# Shaping a minibinder to a methionine-rich site on a DUF3347 protein

A methionine in one of the target's loops lay at the centre of the binding site, with a proline beside it and another methionine and a cysteine nearby. Polar and charged residues bordered this nonpolar patch. The target was a DUF3347 domain-containing protein from Solitalea, and the sequence shown may be a single domain of it. The binder was a 72-residue miniprotein. Every structure and every effect on binding described here came from computation, and none was measured.

Target sequence: MKIKFYIATALVAGVLAACNGQSKKAEAHDHSSHEGHDHEAEAAQTSTANPVLNNEALNNVYAHYIHLKNNLVASNEAEAKTAAQAVKTALDALKDPEATKAAETSASAADLKTLRASFDALTKQVERLIKKTGVKSGEIYVEFCPMANNDKGGYWLSNNKEIQNPYYGDQMMKCGSVKETLKQ

Starting binder sequence: DDFEDFEFEDPELREYQRRHYTRRFKRKMRRAKKNVKNPKLQKQMYKYVMKMVLEKYKNGDDDDDEVFEQFQ

Modelled complex:
């Protein structure tokens, strides 16, 4: 059912994951064994420059969101919890009730498992705000792992096409594909 | 660490497994399993893959590479 759509979409993402050509070269384990887990993706000025959104408060939200995502990838519970609180603080400035609600759920999570369970809903709110506001420059990749959340699937946003899974971290780092690219 | 003997409750999945668990399919599963560190997750992945490839097959698409790309 949803599989028919997503299999065809995964073909498209598979073509974009053919850009995973970078990662097929033995990077299969790079992200799991490298020590850059806290800052590697932040410093990954990645394909070009960091994306810029048409709203300064949302730029701040997105920066904190990416920091949260990266710490989920690295399974760094303490840093992920701190980042989730920063995302909430940044989102409060936008006065968007739906985003605030999702951010509060993440910010109040007691552990990594609960935080990961909240992350898809938070991602959807950040993505919605980005689409509403527009990307001024650069690109944001919408990525998806179909097995996350007990096979209900889970999305995340990334500055990189490379799949680094925030729902599973090391346990299934390569699960996912690029589903959409947000750009000007 | 071979799922060939996995017993699905769903008869369609059982029949599909019986007919389509080829040497090529086994290689793809072995490759995908390298990216999954936990036996419970490996089993979850196998169930997911089988559901997806069966659904594609029922719609006239017997190319399973698309499904396996999610785990490369």

In the starting model, the central methionine, target Met147, was surrounded by binder Gln44, Met45 and Tyr48 from helix 3 and Phe71 from helix 4. The binder loop leading into helix 3 ran along target Gln171 and Met172. Each variant was made from the best design so far and compared with it. Edits always refer to binder positions.

## Helix 4 and the nonpolar patch

F71D replaced binder Phe71, whose ring rested against target Met147, Met172 and Cys175. The edit was predicted to be very harmful and was not kept. The variant had no reliable binding pose, so its contacts could not be read. Aspartate is short and charged, and it probably could neither cover these sulfur-containing side chains nor afford to lose its water among them.

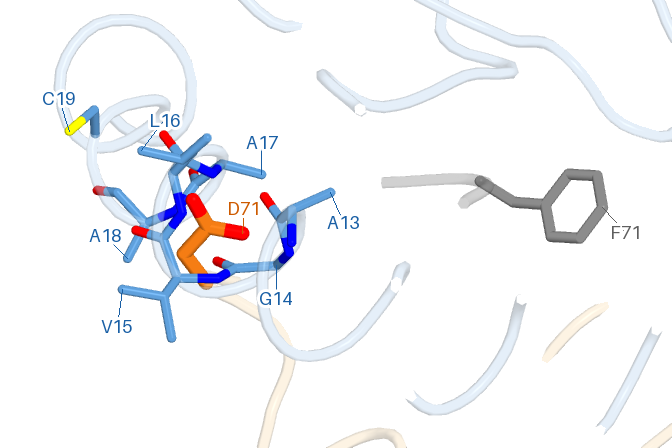
F71D laid onto the earlier pose with target Ala13 through Cys19, showing the old side chain in gray, the new one in orange and target residues in blue. Each close-up shows one of several predicted models, with close polar atoms joined by dashes; some don't hold up in repeat predictions, and the text doesn't count them.

F71E exchanged the same ring, with its contacts to target Met147, Met172 and Cys175, for glutamate. This variant also came out far behind in the prediction and was dropped. Again, no dependable complex emerged. An extra methylene did not help, which suggested that the trouble lay in trading a broad nonpolar surface for a carboxylate.

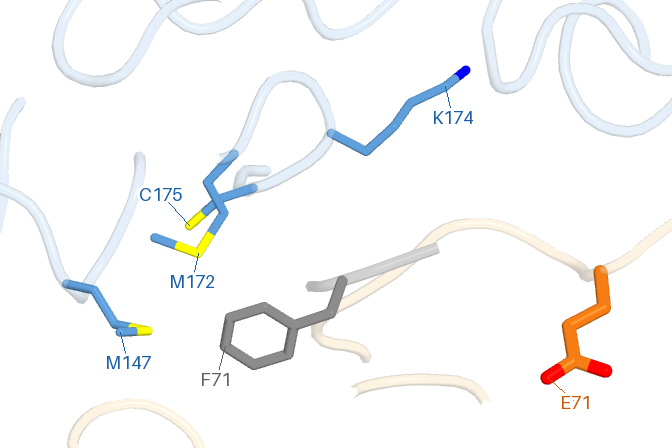
F71E laid onto the earlier pose, with target Met147, Met172, Lys174 and Cys175.

M45S/K51R/E66S/V67F altered helices 3 and 4 together. Binder Met45 had leaned on target Met147, and Val67 on target Ile7. Binder Glu66 had only grazed target Ile7 and Ala8, while Lys51 had no lasting contact. The combination ranked far worse, leaving the starting design in place. Its position on the target was uncertain. Shrinking Met45 to serine may have uncovered Met147, but the effect of that edit could not be separated from the others.

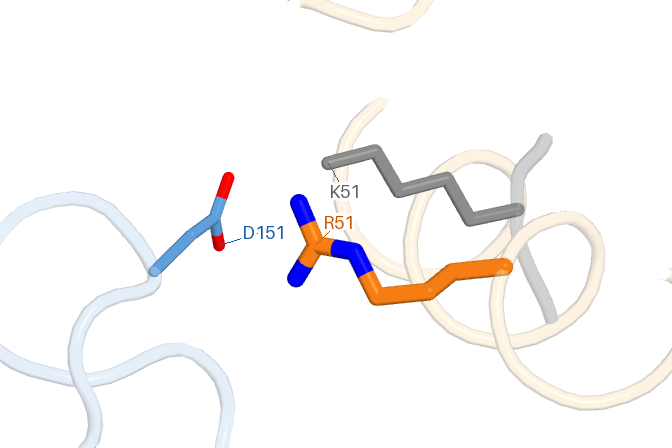
K51R, one edit of the combination, with target Asp151.

## The rim of the patch and the binder's C terminus

Q44N shortened binder Gln44, which lay against target Met147, while preserving its amide. The edit was predicted to be harmless but offered no clear gain, and Gln44 was retained. Asn44 only brushed Met147. Since loosening this contact made little difference, the glutamine was probably contributing little.

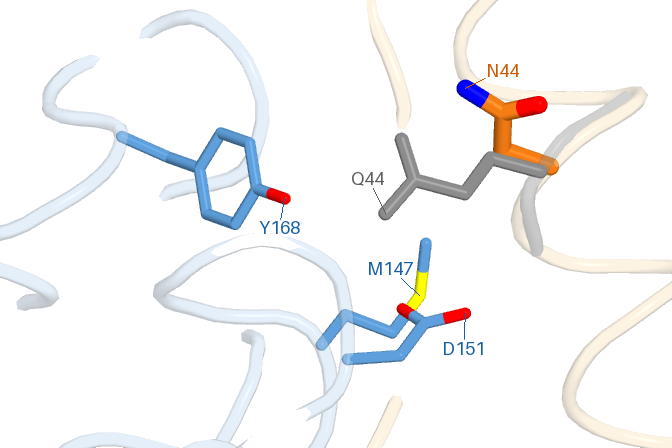
Q44N, with target Met147, Asp151 and Tyr168.

Q72L changed the binder's C-terminal residue, which had only a glancing contact with target Lys174. The variant scored above the starting design in the prediction and became the best design so far. Leu72 was just as loosely associated with Lys174, although the binder's pose shifted. The contacts at this position did not explain the gain.

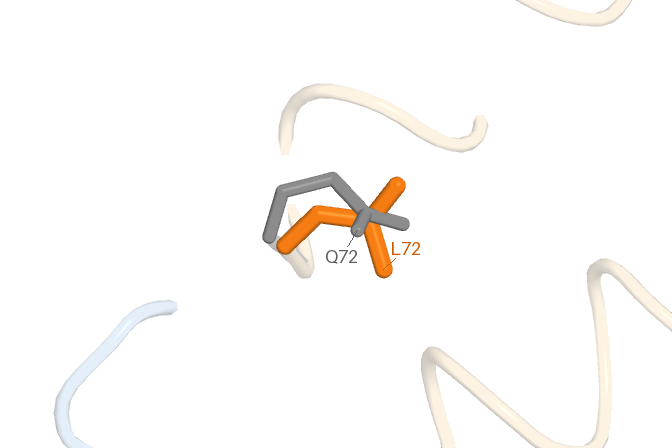
Q72L, with the old binder laid onto the new pose and no target residue near enough to be drawn.

N35H/Q44I/D63E/F71K was built on the Leu72 design. Binder Asn35 had rested on target Lys174, Gln44 now only skimmed target Met147, and Asp63 had no persistent contact. Binder Phe71 still covered target Met147, Met172 and Cys175. These edits were expected to hurt severely and were discarded. No trustworthy pose was found. Lysine at position 71 was a plausible cause, given the results with aspartate and glutamate, but it was not tested alone.

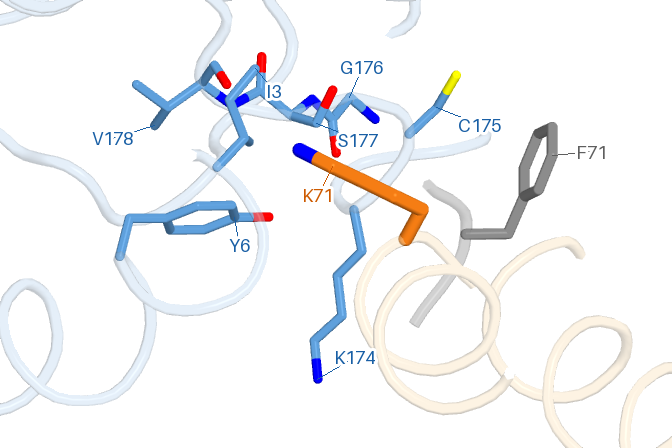
F71K laid onto the earlier pose, with target Ile3, Tyr6 and Lys174 through Val178.

## Helix 3 against target Met147

M45F put an aromatic ring in place of binder Met45, which sat against target Met147. The edit was predicted to be helpful and was carried forward with Q72L. Phe45 kept the same partner, while a contact between binder Lys37 and target Asp170 disappeared. Aromatic rings pair well with methionine sulfur, and phenylalanine has less flexibility to lose on binding than methionine. Either property could have contributed.

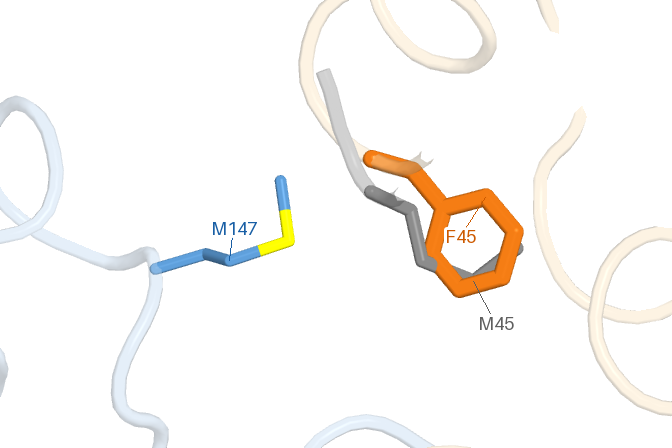
M45F, with target Met147.

F45Y added a hydroxyl to that ring where it met target Met147. The variant scored far below the Phe45 design in the prediction, so phenylalanine stayed. Tyr45 still lay against Met147, and the contacts alone gave no reason for so large a drop. The hydroxyl may have been crowded, or buried without a hydrogen-bond partner. Either would fit a position that accepted nonpolar methionine and preferred phenylalanine.

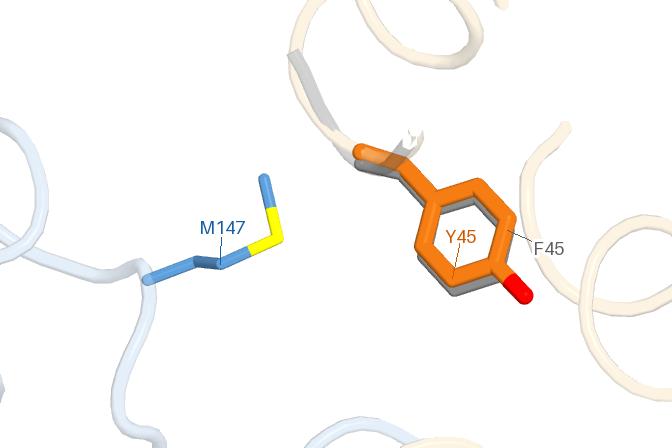
F45Y, with target Met147.

## The flanks at target Gly176 and Gln171

Q70Y replaced binder Gln70, which rested on target Pro146 and formed a backbone-to-backbone hydrogen bond with target Gly176. The predicted ranking was essentially unchanged, and the edit was not adopted. Tyr70 preserved both interactions, spread onto target Phe144, Gly176 and Ser177, and hydrogen-bonded to target Lys179. Elsewhere, binder Tyr48 reached target Asp151, but binder Asn38 lost its hydrogen bond to target Gln171. The gains and the loss may have cancelled, or the added contacts may have been worth little.

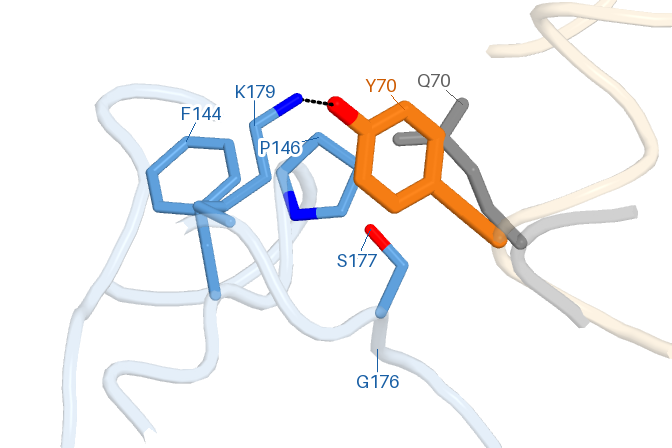
Q70Y, with target Phe144, Pro146, Gly176, Ser177 and Lys179.

K37R was made on the opposite flank, where binder Lys37 lay along target Gln171 and shared a backbone hydrogen bond with it. This variant came out behind in the prediction, and Lys37 remained. Arg37 kept both interactions, the pose shifted, and binder Gln44 gained a hydrogen bond to the backbone of target Met147. Nothing in these contacts accounted for the decline. The bulkier guanidinium group may have seated the loop less well despite carrying the same charge.

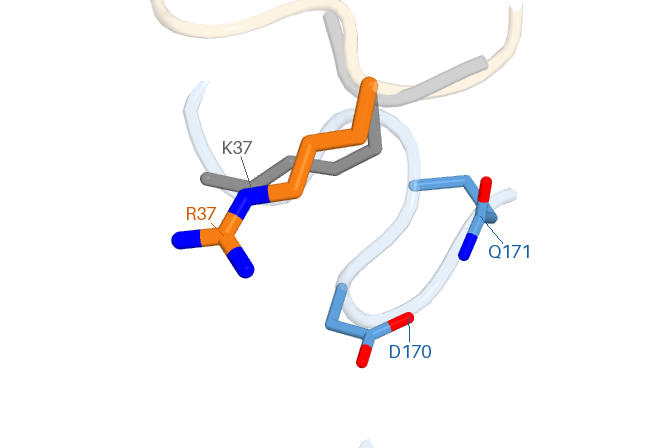
K37R, with the old binder laid onto the new pose and target Asp170 and Gln171 drawn.

V36T swapped a methyl for a hydroxyl on binder Val36, which was in close contact with target Met172. The edit was expected to hurt greatly and was set aside. The pose moved, and Thr36 made only marginal contact with target Gln171 and Met172. Because threonine and valine are nearly the same shape, polarity was the likely cause: a hydroxyl gains little from a methionine side chain in return for the water it gives up.

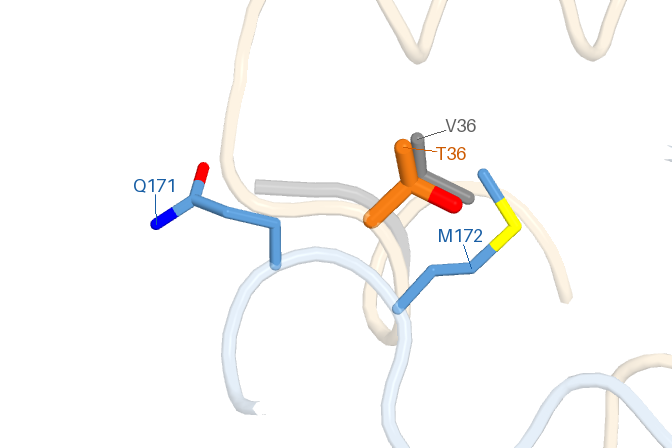
V36T, with the old binder laid onto the new pose and target Gln171 and Met172 drawn.

Q70E placed a negative charge at binder Gln70, beside target Pro146 and backbone-bonded to target Gly176. It was predicted to be harmless, with no real benefit, and Gln70 was kept. Glu70 retained both interactions and added a hydrogen bond to target Ser177 and a salt bridge to target Lys179. The pose shifted, and binder Tyr48 again met target Asp151. Glutamine, tyrosine and glutamate thus fared alike, suggesting that the interactions they shared mattered more than the polar bonds that distinguished them.

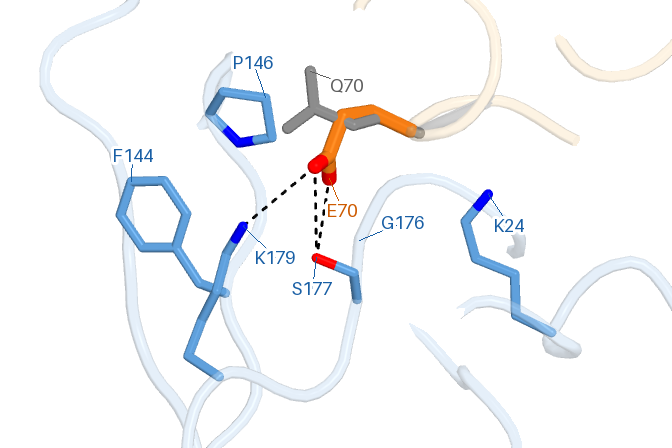
Q70E, with the old binder laid onto the new pose and target Lys24, Phe144, Pro146, Gly176, Ser177 and Lys179 drawn.

## The length of helix 3

L41Q/F45I/Y48R/L72E changed successive turns of helix 3 and the C terminus. Binder Leu41 had nestled against target Tyr168, Gln171 and Met172, Phe45 against Met147, and Tyr48 against Pro146 and Met147. Binder Leu72 had been at the fringe of target Lys174. The variant ranked far worse in the prediction and was not retained. It could not be placed on the target with any certainty. Losing both rings and making position 41 polar probably dismantled the helix's nonpolar face, though no individual edit could be blamed.

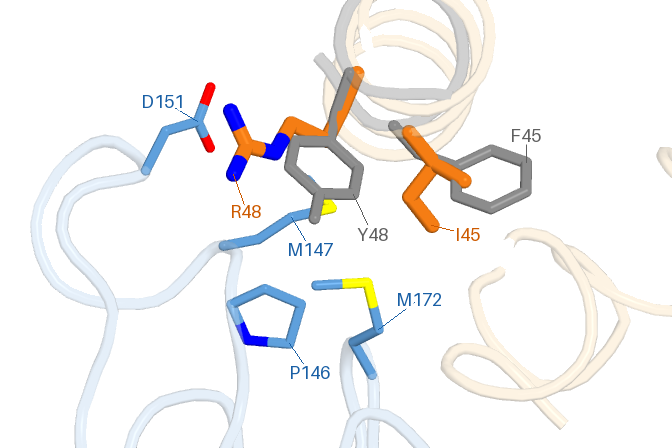
Y48R and F45I laid onto the earlier pose, with target Pro146, Met147, Asp151 and Met172.

V36K/N38T/L41D/F45W spanned the loop and the start of helix 3. Binder Val36 had touched target Met172, and Asn38 had hydrogen-bonded to target Gln171. Binder Leu41 had contacted target Tyr168, Gln171 and Met172, while Phe45 lay on Met147. Together the edits were predicted to be very harmful, and none was kept. The model again lacked a settled pose. Charges replacing the nonpolar side chains around Met172 were a likely problem, and tryptophan may have been too large, but these effects were not isolated.

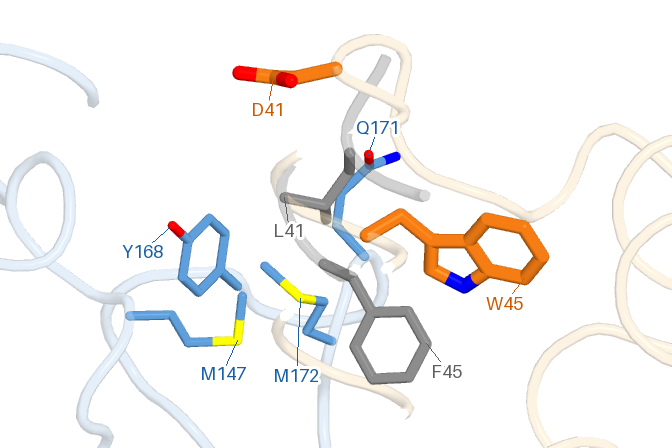
L41D and F45W, with target Met147, Tyr168, Gln171 and Met172.

K26R/Q44R/V53L/E69S involved binder Gln44, which was only lightly in touch with target Met147, and binder Lys26, Val53 and Glu69, none of which contacted the target consistently. The variant came out ahead in the prediction, and all its edits were adopted. In a shifted pose, Arg44 lay along Met147, hydrogen-bonded to its backbone and to target Tyr168, and formed a salt bridge with target Asp151. Binder Tyr48 also contacted Asp151. Binder Ser69 grazed target Gly176, while Arg26 and Leu53 still had no regular partner. Arginine's long stem and charged tip suited the boundary between nonpolar patch and polar rim. That made Q44R a plausible contributor, although the gain could be assigned only to the combination.

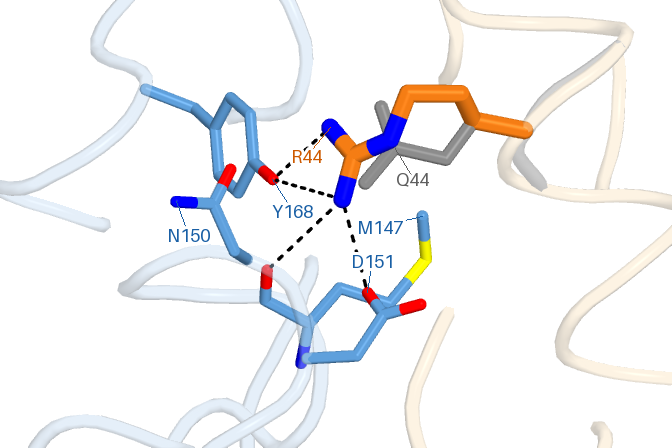
Q44R, with the old binder laid onto the new pose and target Met147, Asn150, Asp151 and Tyr168 drawn.

## The resulting complex

The best design overall carried K26R/Q44R/M45F/V53L/E69S/Q72L. It ranked far better than the starting design in the prediction, and its interface was modelled with confidence.

Final binder sequence: DDFEDFEFEDPELREYQRRHYTRRFRRKMRRAKKNVKNPKLQKRFYKYVMKMLLEKYKNGDDDDDEVFSQFL

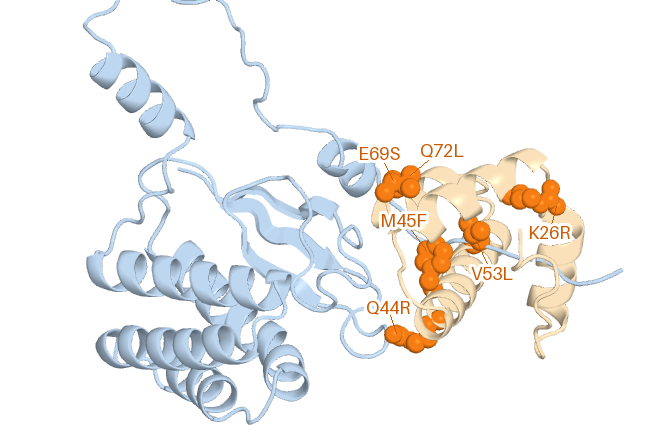
The whole final complex, with the target in pale blue, the binder in pale orange and the side chains that differ from the start as orange spheres.

## What the target wants from a binder

The predictions favored nonpolar cover over target Met147 and Met172. On the binder, this meant phenylalanine at position 71, phenylalanine rather than methionine at 45, and valine at 36. Leu41 and Tyr48 completed that surface, although they were changed only in combinations.

At the rim, the favored design used Arg44 to reach target Asp151, Tyr168 and the Met147 backbone, with the caveat that this edit was never tested alone. Backbone hydrogen bonds held the flanks, from binder position 37 to target Gln171 and from position 70 to target Gly176. Lysine was preferred to arginine at 37, whereas 70 accepted glutamine, tyrosine or glutamate. Leucine was preferred to glutamine at 72 for no evident structural reason.

The predictions argued most clearly against an acidic side chain at position 71 and against even one added hydroxyl at 36 or 45. Extra bonds to target Ser177 and Lys179 brought no predicted advantage, so the priority was to keep polar groups out of the methionine patch.